Q: What is the target?

A: It is bL21, a protein of the bacterial large ribosomal subunit. The binder, a nanobody, sits on a surface of strands and adjoining loops. Every effect on binding described here comes from scoring computed structures, not from experiment.

Q: Here are the sequences, numbered sequentially rather than by an antibody scheme.

Target: MTKYALVETGGKQYKFEAGKTYKIEKIAAEVGAEVVFDKILSLHNEENADFGTPYIQKAKIKATIVEQFKDKKIKIIKFKRRKHHLKTQGHRQLLTKIKVNTIEVK

Starting binder: EVQLQASGGGLVQPGGSLRLSCAASGITSSRYIASWYRQAPGKQREVVATITSGGSTSYQDSVEGRFTISRDMAKNTVYLQMNSLKPEDTAVYFCNALVFGSGVEEYWGQGTQVTVSS

The binder's Leu98, in CDR3, packs against target Lys99. With L98Y, is the binder predicted to become less sticky?

A: No, much stickier, making this the running best. Tyr98 reaches target Thr21 and Val66 as well as Lys99. Its broad ring probably covers their nonpolar parts better, outweighing a few contacts lost elsewhere.

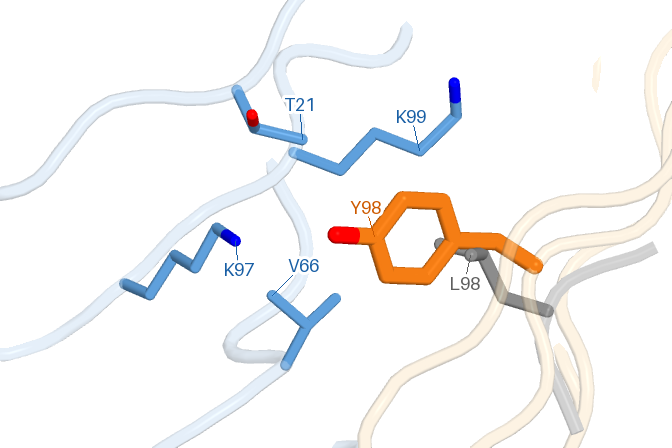
L98Y near target Thr21, Val66 and Lys99, with the old side chain gray, the new one orange and target residues blue. Each close-up shows one of several predicted models, with close polar atoms joined by dashes; only those that persist from model to model count as bonds in the text.

Q: Would Y98R, replacing that ring on target Thr21, Val66 and Lys99, compromise the hold?

A: Yes, severely in the prediction, which finds no reliable pose. A positive charge may be unwelcome beside target Lys97 and Lys99.

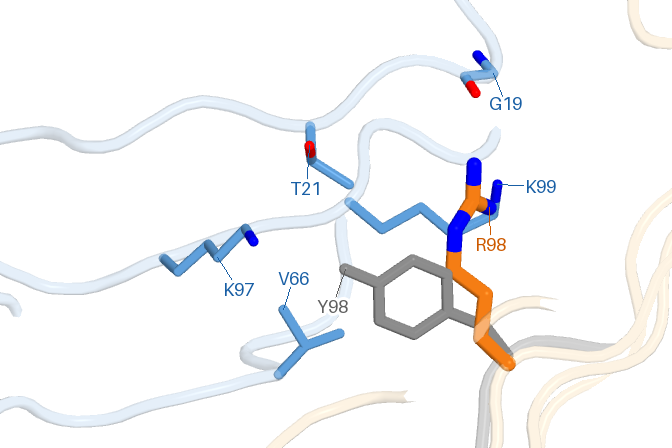
Y98R overlaid on the earlier pose, near target Val66, Lys97 and Lys99.

Q: The binder's Val104, in CDR3, only grazes target Val66 and Glu67. Assuming V104T, is binding predicted to drop?

A: No, it is predicted to rise, and the replacement stays. Thr104 packs against target Val66 and hydrogen-bonds to its backbone. Threonine keeps valine's branched shape while adding a hydroxyl, which likely explains the gain.

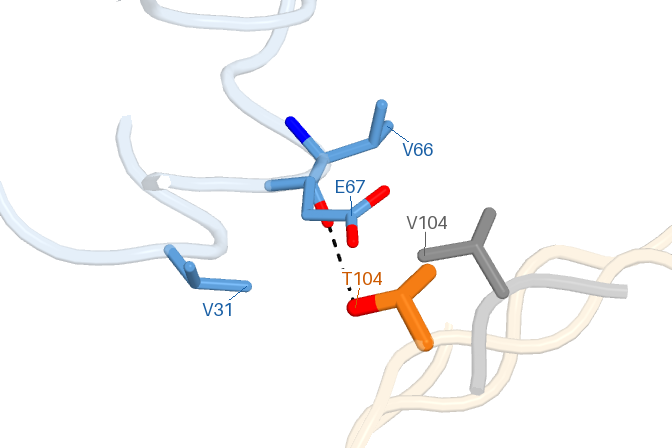
V104T near target Val31, Val66 and Glu67.

Q: The binder's Thr52, in CDR2, brushes target Thr64 and Asn101, while its CDR3 Phe100 covers Val31, Gly32 and Val66. Would T52Q+F100M bind differently from the running best?

A: Yes, far more weakly by prediction, with no dependable pose. Glutamine may crowd the interface, or methionine may fit less well than the ring; the pair cannot separate these.

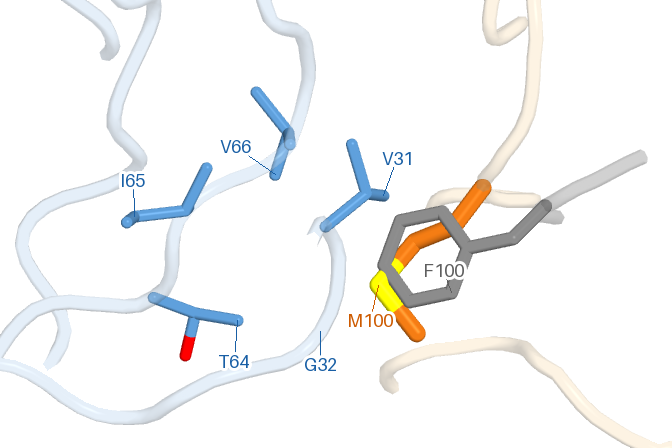
F100M near target Val31, Gly32 and Val66.

Q: The binder's Tyr98 now rests on target Val66 and Lys99. How does binding shift, if at all, with Y98Q?

A: The prediction shifts sharply downward. Gln98 touches both residues, but a flexible amide probably covers them less well than a ring. The binder's Thr104 also loses its backbone hydrogen bond.

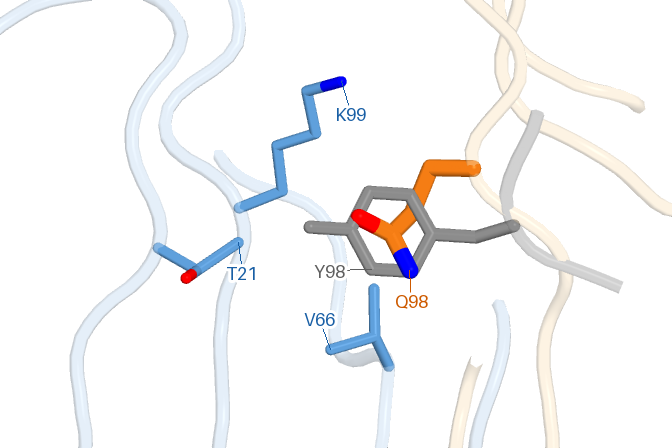
Y98Q near target Thr21, Val66 and Lys99.

Q: Weaker or stronger with Y98P, replacing the same tyrosine on target Val66 and Lys99?

A: Predicted to be much weaker, without a credible pose. Proline lacks the reach and may distort the base of CDR3.

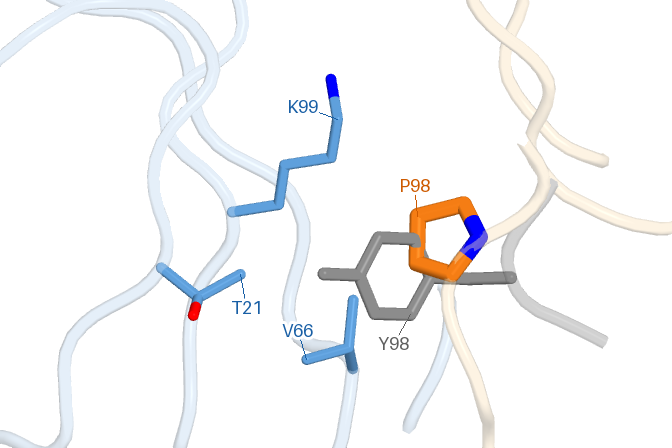
Y98P overlaid on the earlier pose, near target Thr21, Val66 and Lys99.

Q: The binder's Ser58, in CDR2, touches target Thr102. Does S58H make it less sticky?

A: No, it is modelled as stickier and becomes the running best. His58 hydrogen-bonds to target Glu34 and packs against Lys62, Asn101 and Thr102. Its polar ring seems to span a patch that serine is too short to cover.

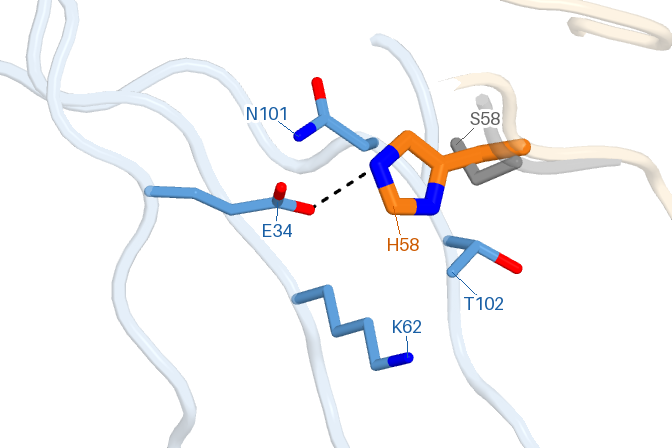
S58H near target Glu34, Lys62, Asn101 and Thr102.

Q: The binder's Tyr59, in CDR2, skims target Thr102. Its Tyr98 now contacts Thr21 and Val66 and hydrogen-bonds to Lys97. Would Y59I+Y98N compromise the hold?

A: Yes, the predicted hold loosens. Ile59 remains marginal, while Asn98 hydrogen-bonds to target Lys99 but leaves Thr21 and Val66. Losing that ring is a plausible cause, though Y59I may contribute.

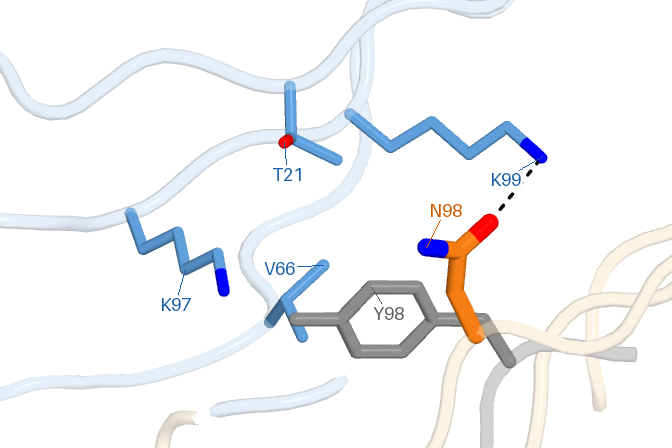
Y98N near target Thr21, Val66, Lys97 and Lys99.

Q: Assume F100I, where the binder's phenylalanine covers target Val31, Gly32 and Val66. Is binding predicted to drop?

A: No, it stays about level, and Phe100 is retained. Ile100 loses target Gly32 but keeps both valines, suggesting that hydrophobic bulk matters here more than aromaticity.

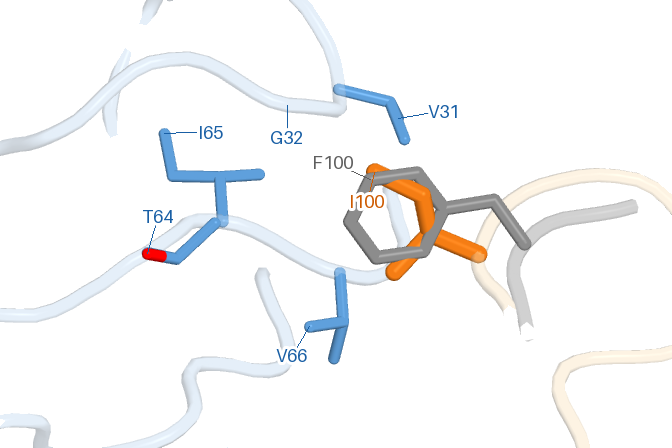
F100I near target Val31, Gly32 and Val66.

Q: The binder's Thr50, in CDR2, hardly meets target Asn101. Would T50Y change binding?

A: Yes, it is predicted to be far weaker, and no convincing pose emerges. Light contact need not mean spare room, and tyrosine is probably too large.

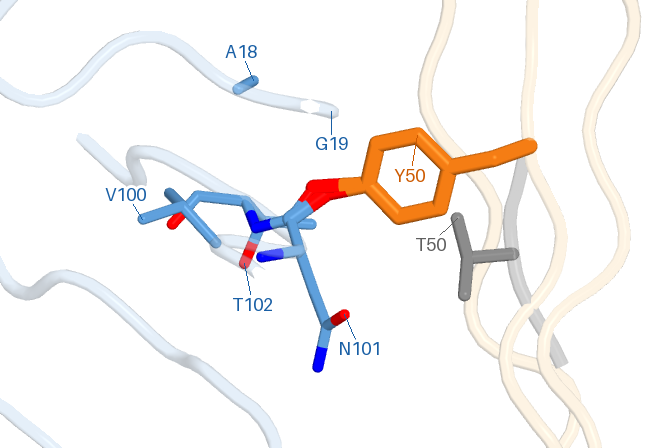
T50Y near target Gly19, Asn101 and Thr102.

Q: The binder's Ile33, in CDR1, lies against target Thr64 and Lys99. Its Tyr98 contacts Thr21, Val66 and Lys97. How does binding shift with I33Q+Y98F?

A: Upward in the prediction, and both replacements carry forward. Gln33 hydrogen-bonds to target Thr64 and Asn101, while Phe98 packs against Val66 and Lys99. The tyrosine hydroxyl seems dispensable, but neither replacement can take sole credit.

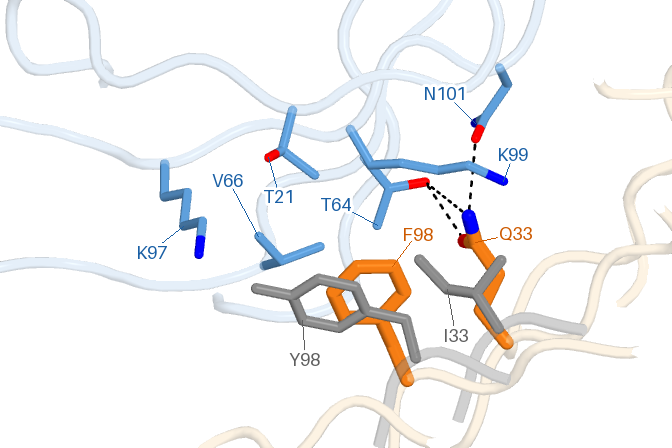
I33Q+Y98F near target Thr64, Val66, Lys99 and Asn101.

Q: Weaker or stronger with Q33L, replacing the binder glutamine bonded to target Thr64 and Asn101?

A: Neither, by prediction, so Gln33 stays. Leu33 packs against target Thr64 and Lys99. Nonpolar packing apparently serves about as well as those hydrogen bonds.

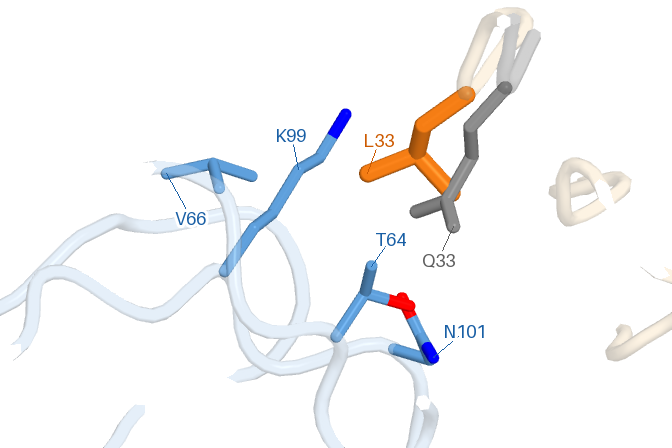
Q33L near target Thr64, Lys99 and Asn101.

Q: The binder's Phe98 lies on target Val66 and Lys99, and its Phe100 on Val31, Gly32 and Val66. Is F98L+F100S less sticky?

A: Yes, far less in the model. Leu98 keeps the same partners, but Ser100 scarcely reaches target Val31 and Gly32. Reduced hydrophobic coverage probably outweighs a new salt bridge from binder Glu106 to target Lys99, though each replacement's share is unknown.

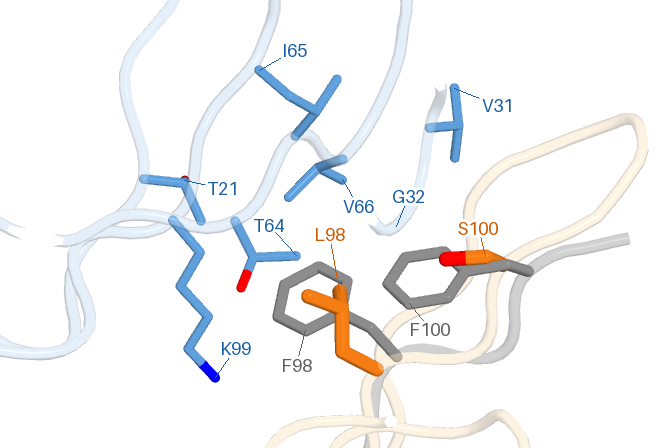
F98L+F100S near target Val31, Gly32, Val66 and Lys99.

Q: The binder's Thr52 lightly touches target Glu34, Thr64 and Asn101. Would T52K compromise the hold?

A: Yes, the predicted hold suffers greatly, leaving no trustworthy pose. Despite the nearby glutamate, lysine may be too long, which would also fit the earlier round with glutamine here.

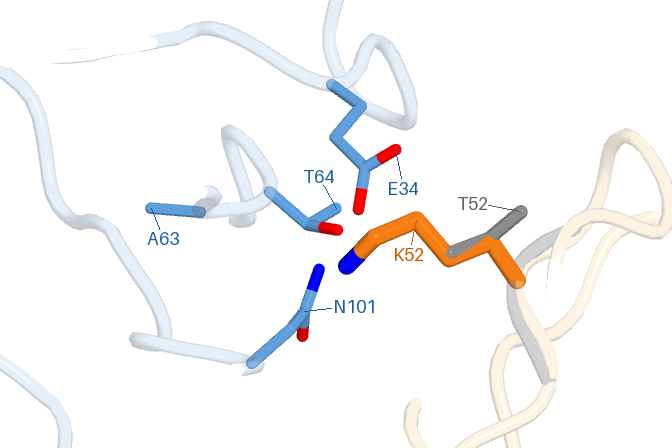
T52K overlaid on the earlier pose, near target Glu34, Thr64 and Asn101.

Q: The binder's Gln33 hydrogen-bonds to target Thr64 and Asn101, and its CDR2 Ser53 to the backbone of Gly32. With Q33Y+S53G, is binding predicted to drop?

A: Yes, steeply. Tyr33 contacts target Thr64, Lys99 and Asn101, still hydrogen-bonding to the last, but Gly53 makes no lasting contact. The lost serine bond, a looser loop or the bulkier ring could each be responsible.

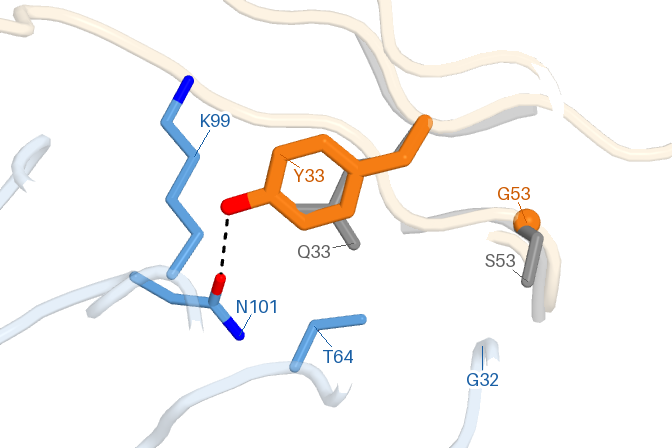
Q33Y+S53G near target Gly32, Thr64, Lys99 and Asn101.

Q: The binder's Ser35, in CDR1, hydrogen-bonds to target Lys99, and its Thr104 grips Val66 and that residue's backbone. Would S35E+T104H bind differently from the running best?

A: Yes, more weakly in the prediction. Glu35 forms a salt bridge with target Lys99, while His104 leaves Val66 for Val31. Either the lost threonine contacts or crowding by glutamate could offset the charge pairing.

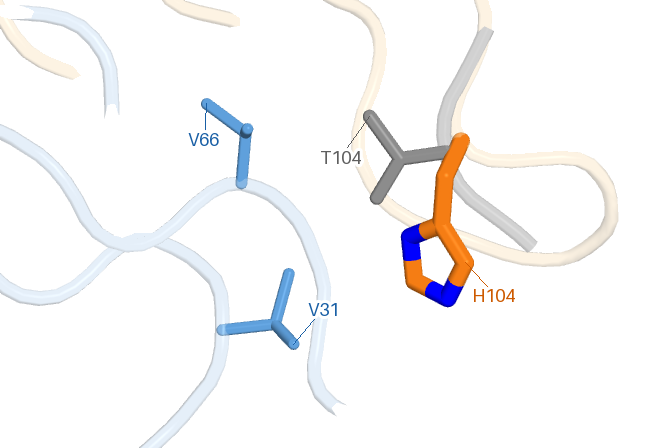
T104H near target Val31 and Val66.

Q: How does binding shift with T104S, where the binder's threonine packs against target Val66 and bonds to its backbone?

A: Predicted binding falls sharply, with no reliable pose. Serine keeps the hydroxyl, so threonine's methyl probably matters for packing or for orienting the bond. Valine has the branch without the hydroxyl, and the combination seems best.

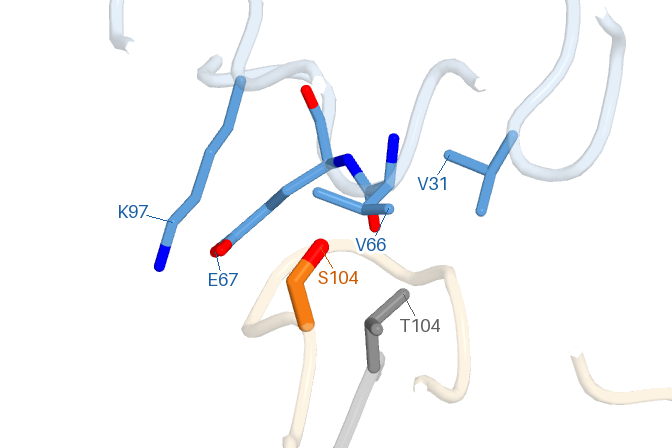
T104S overlaid on the earlier pose, near target Val31, Val66 and Glu67.

Q: Weaker or stronger with S35Q, replacing the binder serine bonded to target Lys99?

A: Much weaker, by prediction, and the pose becomes uncertain. Glutamine can hydrogen-bond too, but may be too long here, without glutamate's charge to compensate.

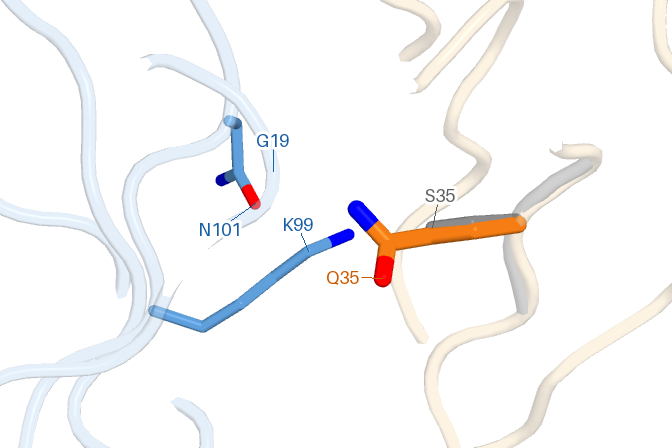
S35Q overlaid on the earlier pose, near target Gly19, Lys99 and Asn101.

Q: With S35I in place of that serine and its bond to target Lys99, is the binder less sticky?

A: Yes, it is predicted to be less sticky. Ile35 only grazes target Lys99 and cannot hydrogen-bond through its side chain, while binder Val47 loses contact with target Ala18. A small polar residue seems to fit best.

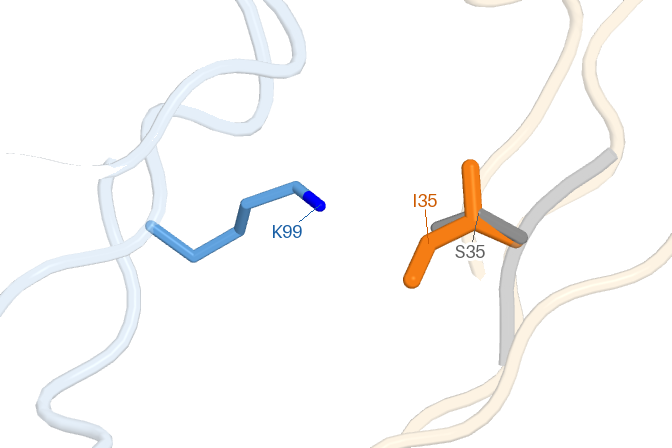
S35I near target Lys99.

Q: Which design is best overall?

A: The one carrying I33Q+S58H+L98F+V104T. It has a confidently modelled interface and far better predicted binding than the start, though whether it really binds is unknown.

Final binder: EVQLQASGGGLVQPGGSLRLSCAASGITSSRYQASWYRQAPGKQREVVATITSGGSTHYQDSVEGRFTISRDMAKNTVYLQMNSLKPEDTAVYFCNAFVFGSGTEEYWGQGTQVTVSS

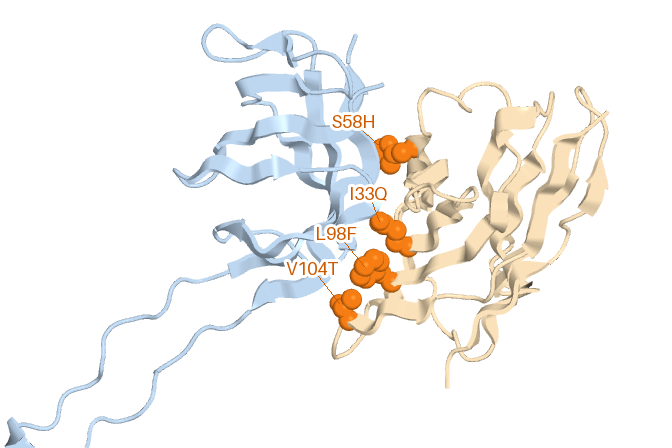
The final complex, with the target pale blue, the binder pale orange and side chains that differ from the start as orange spheres.

Q: What does this target want from a binder?

A: The predictions favor CDR3 coverage around target Val66. That means an aromatic ring at binder position 98, over Val66 and Lys99; a sizeable hydrophobe such as phenylalanine or isoleucine at 100, against Val31 and Val66; and threonine at 104, bonding to the Val66 backbone.

Elsewhere on the binder, they favor histidine at 58 for target Glu34 and its neighbors, serine at 35 for Lys99, and glutamine or leucine at 33 against Thr64. Binder Arg31, Ser53 and framework Tyr37 hydrogen-bond to the target backbone, and framework Val47 packs on target Ala18 and Gly19, but none is varied alone.

The predictions argue against bulky or long replacements at binder positions 35, 50 and 52, against arginine, proline or an amide at 98, and against trimming Thr104 to serine. A new hydrogen bond or salt bridge does not by itself improve predicted binding, particularly when packing around target Val66 is lost.